Scientist: The target is a SiaC family regulatory phosphoprotein domain-containing protein from Chloracidobacterium: MQTLYIEKTKATPRIAFDAATGILNMEGDSYPENAMHFYQPVLDWLSLYLIESFTPITLNFRLDYFNTSSSKCIITILEMVEHAVKAGRTVTLNWHYYEDDDDMREHGEEFAEDFSIPFKFVAIPS

The starting antibody Fv, numbered sequentially along each chain, is: VH: QVQLVQSGAEVKKPGASVKVSCKGSGYTFTDYPMHWVRQAPGQRLEWIGEIKPDAGIIKYNQKFKGRVTLTVDISASTAYMELSSLRSEDTAVYYCARSDYEGDDYVFDIWGQGTLVTVSS VL: DVVMTQSPLSLPVTPGEPASISCRSSQSLLDEGFTPRLNWYLQKPGQSPQLLIYGISNRFSGVPDRFSGSGSGTDFTLKISRVEAEDVGVYYCMQIYSRRLTFGQGTKVEIK

The predicted pose of the binder on its target:
């Protein structure tokens, strides 16, 4: 299964999901005009990956900003991963946030409350 | 050709405000974030903040939050930086800089000519 | 803040000779799997800064191949294989790892 790679733009994050290592990275900003259009390839890839592989997953989020429509797509990603966790798959989610960004930290904490996925919170210098 | 043209030099008293403009031309203004950077005499370059014209998303250097306001006028393809409660330490050349991506790498590819702001008591 | 420390701060060079500029960060700028977060700018006399190197080692369009960047972790280097008269100016490294973007002090390169 090939790596999913989507180049970063001012409004959409870099996506680098590597099936061989189980390292799934998302970084940058997310406010596309059509969030589902941007995220559909990510969801499609992840759906197939979770069926074909049992490698432990390290899911890394480093988002500076995301809007409400992107949040809904992120929730869909987390629902898919949570299903795999409940089926016995090892997953660690690393939520990165700038030390002075209370909103981003709170977003991660809210997700951690809503999902049965082990979260680690990683502070980045301001 | 792509360029950023800034407003002229300013002389201000302590406690006043200054608003520096940066007009972009030769490109689609809303496609690129705008940054502000300053350089005081004999000091290093210091990042002030970023504004994304398309969505109005702003990031401030927390050192300046509360004193700096970044705005845009899309119809005029112009970005503005307003700095209030000026102090003598705010004497500097203020640059606007457009950002872009080279692949996944974030760069300042076009800079304005700079605007000298002098704060004298 | 992530503090960027350049050395030397002043670098007189003879034309045709190599030059090397060091930039050290107070924290690692490299996380495996995330993008590199270190750029180099040149400010020629009387001009605004211009992009030289991005992502540690990539030359920006139009930058001569005598310029090269390298490094990892906290230690980064800009090299000029043979300095030319047009290369005079102040060289800055800039990190984009932290929320507050920070620059080094600058290295003034001049012909001796």

Colleague: Every structure and binding outcome here is computed from modeled complexes, not measured.

Scientist: Would H:p.Ala55Ile + H:p.Gly103Asn + L:p.Arg99Lys outcompete the starting design?

Colleague: Yes, plausibly it would, and it becomes the reference that further edits build on. L:Lys99 keeps the arginine's salt bridge to target Asp100 and its backbone hydrogen bond to target Pro125. H:Ile55 rests against target Tyr31 as alanine did, and H:Asn103 has no lasting contact. Elsewhere, H:Asp31 gains a salt bridge to target Lys10. No single edit can take the credit.

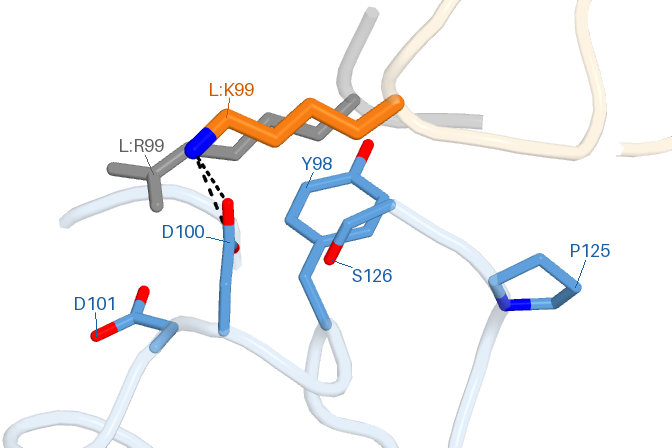
L:p.Arg99Lys near target Tyr98, Asp100 and Pro125, with the old side chain gray, the new one orange and target residues blue. Dashes in these pictures mark polar contacts in a single prediction; the text goes by what most predictions agree on, which may be fewer bonds.

Scientist: Would it bind better or worse after H:p.Tyr106Arg + L:p.Tyr97Ala + L:p.Ser98Val?

Colleague: Far worse, by prediction. L:Ala97 keeps the backbone bond to target Arg62 but loses the ring's packing against target Ile124 and Pro125, although L:Val98 touches both. H:Arg106 hydrogen-bonds to target Tyr98 but brings positive charge near target Arg62. Lost packing and repulsion may both contribute.

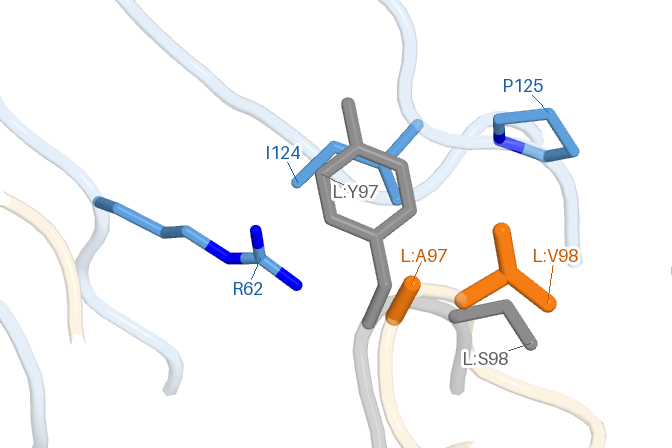
L:p.Tyr97Ala + L:p.Ser98Val beside target Arg62, Ile124 and Pro125.

Scientist: Is L:p.Thr35Tyr + L:p.Lys99Asp likely to hurt the interaction?

Colleague: Yes, it is predicted to hurt badly. L:Tyr35 leans on target Arg14, giving up threonine's hydrogen bonds to that residue and target Glu27. L:Asp99, being acidic, cannot keep the salt bridge to target Asp100. The pose shifts, and several contacts with target Pro125 disappear.

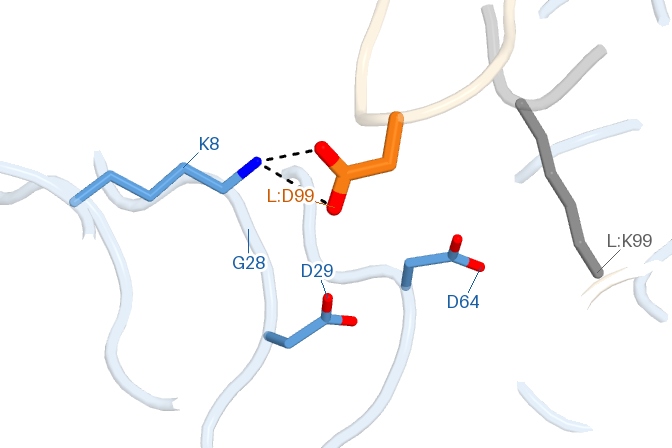
L:p.Lys99Asp, with the old binder overlaid on the new pose and target Lys8, Asp29 and Asp64 drawn.

Scientist: Does L:p.Thr35Tyr + L:p.Lys99Tyr bind less well than the reference?

Colleague: Yes, much less well in the model. L:Tyr99 preserves the packing against target Tyr98 and Ser126, but not the salt bridge. L:Tyr35 keeps its backbone bond to target Glu27 but loses threonine's side-chain bonds. Aromatic bulk seems a poor substitute for these polar contacts.

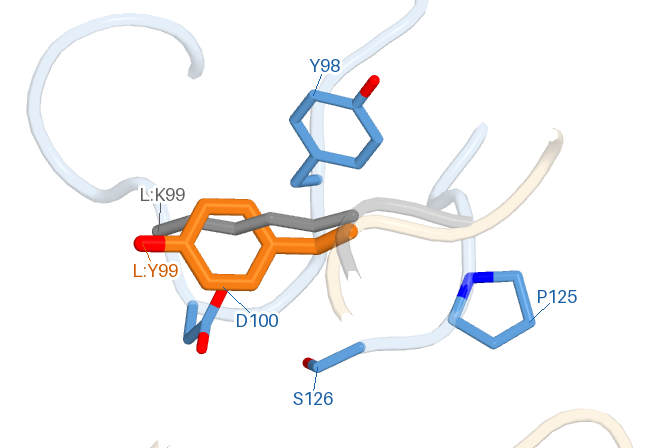
L:p.Lys99Tyr among target Tyr98, Asp100, Pro125 and Ser126.

Scientist: Would H:p.Asp31Glu + H:p.Lys59Asn + L:p.Glu32Trp outcompete the reference?

Colleague: No, it is expected to lose. H:Glu31 touches target Lys10 without the former salt bridge, and H:Asn59 drops the bridge to target Asp64. L:Trp32 leaves target Ile23 for target Thr58, Asn60 and Asn94, but that packing apparently does not make up for the lost charge pairs.

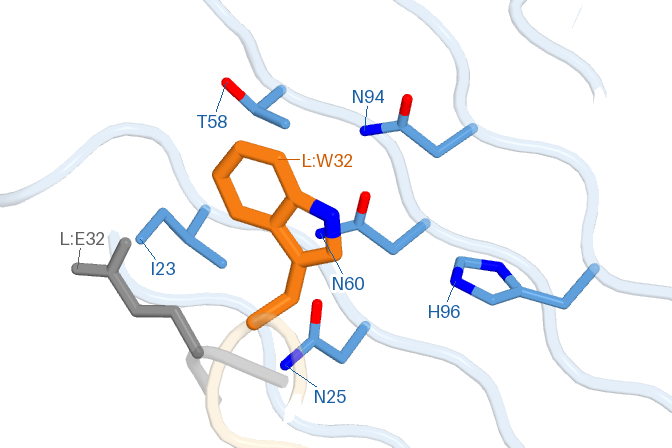
L:p.Glu32Trp with target Ile23, Asn25, Thr58, Asn60 and Asn94.

Scientist: Is binding better or worse after L:p.Gly33Gln + L:p.Lys99Ile?

Colleague: Much worse, the prediction says. L:Gln33 adds hydrogen bonds to target Arg14 and Asn25, but neighboring L:Glu32 loses its hold. L:Ile99 forfeits both the bridge to target Asp100 and the backbone bond to target Pro125. This again suggests a need for positive charge there, though no step isolates it.

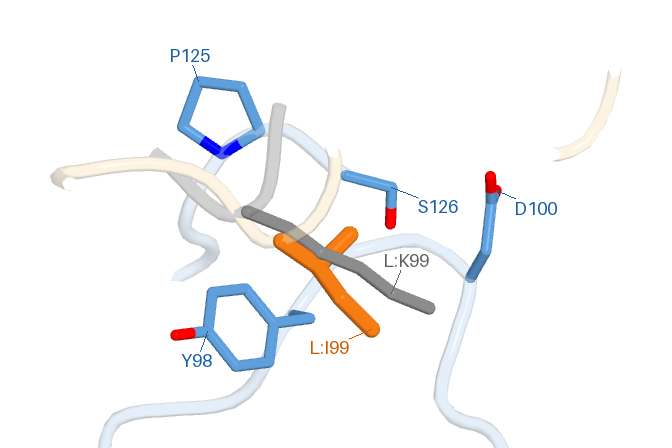
L:p.Lys99Ile beside target Tyr98, Asp100 and Pro125.

Scientist: Is H:p.Asp31Pro + H:p.Ile55Gln likely to do harm?

Colleague: Yes, a large loss is predicted. Proline removes the salt bridge to target Lys10 and may constrain the loop. H:Gln55 adds a hydrogen bond to target Tyr31, but H:Asp54 loses its contacts with that tyrosine, and H:Ile57 comes off target Tyr65.

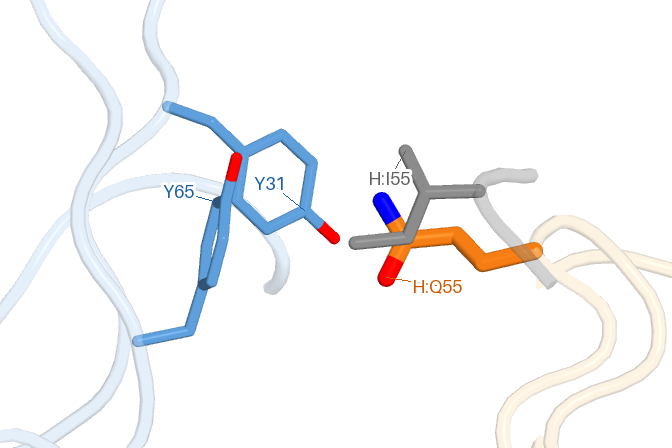
H:p.Ile55Gln near target Tyr31 and Tyr65.

Scientist: Does H:p.Lys52Ile + H:p.Lys59His bind less well than the reference?

Colleague: Yes, far less well, as modeled. H:Lys52 and H:Lys59 pair with target Asp29 and Asp64 respectively, whereas neither replacement holds a contact. The pose shifts too, suggesting that these lysines help position the heavy chain on the acidic loops.

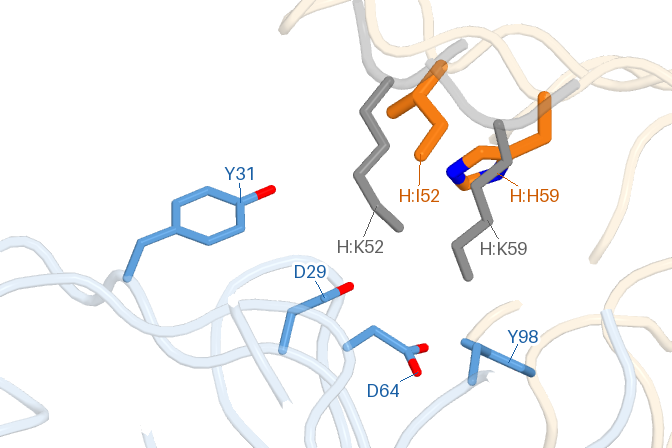
H:p.Lys52Ile + H:p.Lys59His with target Asp29, Tyr31 and Asp64.

Scientist: Would H:p.Asp54Lys + H:p.Ile57Val outcompete the reference?

Colleague: No, it is predicted to lose. H:Asp54 pairs with target Lys10 and hydrogen-bonds to target Tyr31; lysine sacrifices both and puts like charges together. H:Val57 still reaches target Tyr65, so the charge reversal is the likelier cause.

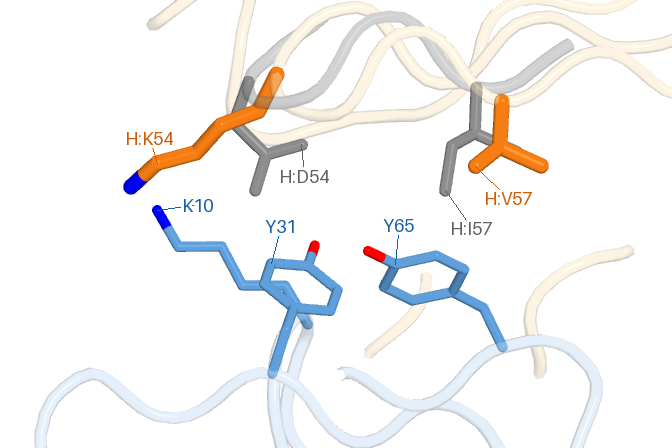
H:p.Asp54Lys + H:p.Ile57Val beside target Lys10, Tyr31 and Tyr65.

Scientist: Would it bind better or worse after H:p.Ile55Phe + L:p.Glu32Phe + L:p.Ser98Asn?

Colleague: Far worse, by prediction. The original residues touch target Tyr31, Ile23 and Pro125 respectively. The variant cannot be placed reliably on the target, so there are no new contacts to explain the result.

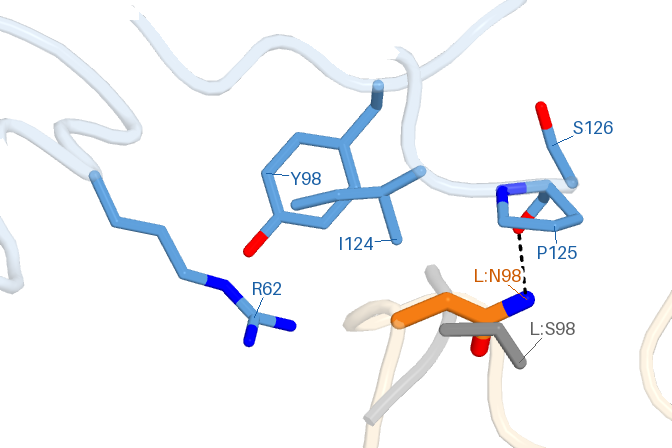
L:p.Ser98Asn with target Arg62, Ile124 and Pro125.

Scientist: Is H:p.Asp104Ser + L:p.Asp31Glu likely to hurt?

Colleague: No, it is actually predicted to help, and this becomes the reference. L:Asp31 only grazes target His96, while glutamate, one carbon longer, hydrogen-bonds to it. Neither H:Asp104 nor its replacement has a stable contact at this step. The added reach may explain the gain, but the serine could contribute.

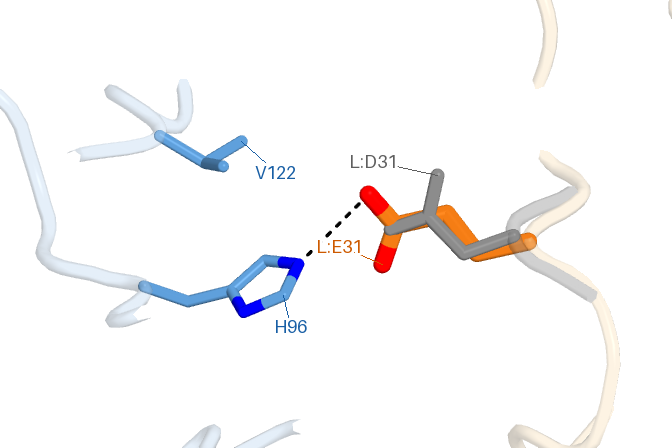
L:p.Asp31Glu near target His96 and Val122.

Scientist: Does H:p.Lys52Arg + H:p.Ile57Glu + H:p.Tyr101Arg bind less well than this new reference?

Colleague: Yes, less well in the model. H:Arg52 keeps the bridge to target Asp29 and adds hydrogen bonds. H:Arg101 trades packing against target Thr9 and Lys10 for backbone bonds and bridges to target Asp29 and Asp64, but sits near target Lys8. H:Glu57 largely loses target Tyr65. Lost packing and repulsion may outweigh the added bonds.

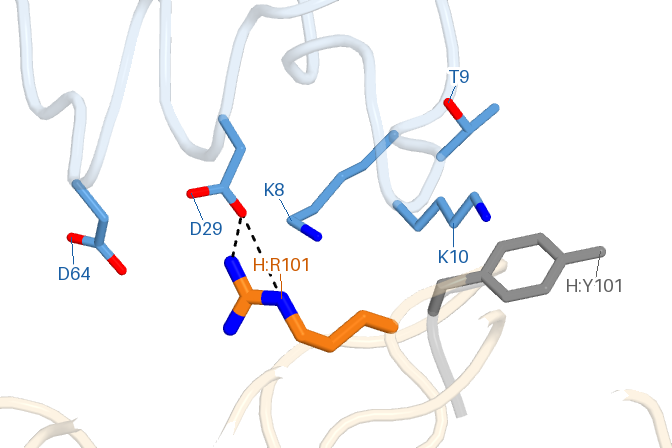
H:p.Tyr101Arg among target Lys8, Thr9, Lys10, Asp29 and Asp64.

Scientist: Would H:p.Asn103Asp + H:p.Asp105Val + L:p.Arg100Pro outcompete the reference?

Colleague: No, it is expected to lose heavily. H:Val105 abandons the salt bridge to target Lys8, and H:Asp103 turns a glancing contact with target Glu7 into probable repulsion. L:Pro100 settles against target Ser126, but H:Tyr101 loses its packing and H:Lys59 switches from target Asp64 to target Asp101.

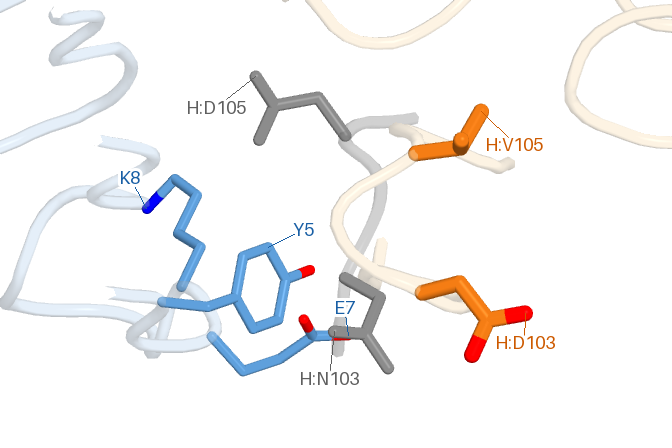
H:p.Asn103Asp + H:p.Asp105Val near target Tyr5, Glu7 and Lys8.

Scientist: Is binding better or worse after H:p.Tyr32His + L:p.Arg37Tyr + L:p.Leu101Lys?

Colleague: Neither; it is predicted to be similar, so the reference stays. L:Tyr37 loses the bridge to target Glu27 but replaces a like-charge encounter with target Arg62 with a hydrogen bond. L:Lys101 brings new positive charge near that same arginine, and H:His32, like the tyrosine, makes no lasting contact. The effects may cancel.

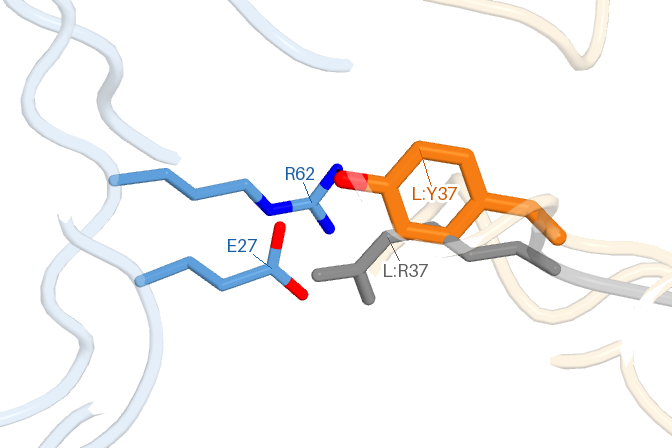
L:p.Arg37Tyr beside target Glu27 and Arg62.

Scientist: Which design comes out best overall?

Colleague: The best predicted binder, whose interface is modeled with confidence, carries H:p.Ala55Ile + H:p.Gly103Asn + H:p.Asp104Ser + L:p.Asp31Glu + L:p.Arg99Lys: VH: QVQLVQSGAEVKKPGASVKVSCKGSGYTFTDYPMHWVRQAPGQRLEWIGEIKPDIGIIKYNQKFKGRVTLTVDISASTAYMELSSLRSEDTAVYYCARSDYENSDYVFDIWGQGTLVTVSS VL: DVVMTQSPLSLPVTPGEPASISCRSSQSLLEEGFTPRLNWYLQKPGQSPQLLIYGISNRFSGVPDRFSGSGSGTDFTLKISRVEAEDVGVYYCMQIYSKRLTFGQGTKVEIK

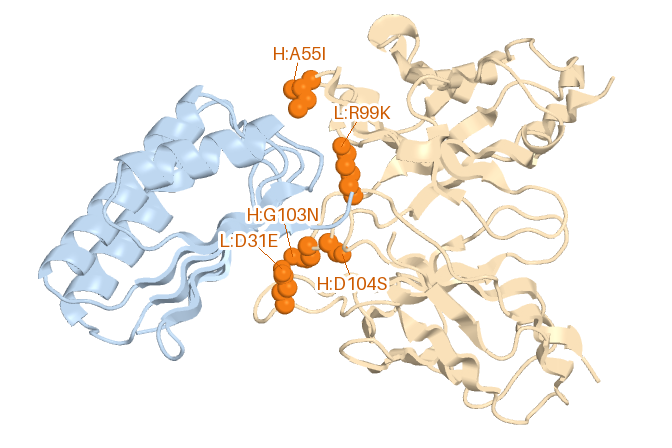
The final complex, with the target pale blue, the binder pale orange and side chains changed from the start as orange spheres.

Scientist: What does this target want from a binder?

Colleague: The predictions favor matched charges: acidic H:Asp31 and H:Asp54 facing target Lys10, H:Asp105 facing target Lys8, and basic H:Lys52, H:Lys59 and L:Lys99 facing target Asp29, Asp64 and Asp100 respectively. They also favor small, polar L:Thr35 at target Glu27, and the reach of L:Glu31 toward target His96.

Hydrophobic H:Ile55 and H:Ile57 cover target Tyr31 and Tyr65. Aromatic H:Tyr101 lies against target Thr9 and Lys10, and L:Tyr97 against target Ile124 and Pro125. L:Phe34 spans the target's strands, though no step tests it.

Since the edits come in groups, individual roles remain inferences. The predictions argue against breaking those salt bridges, placing like charges near target Glu7 or Lys10, and giving up established packing for extra polar bonds.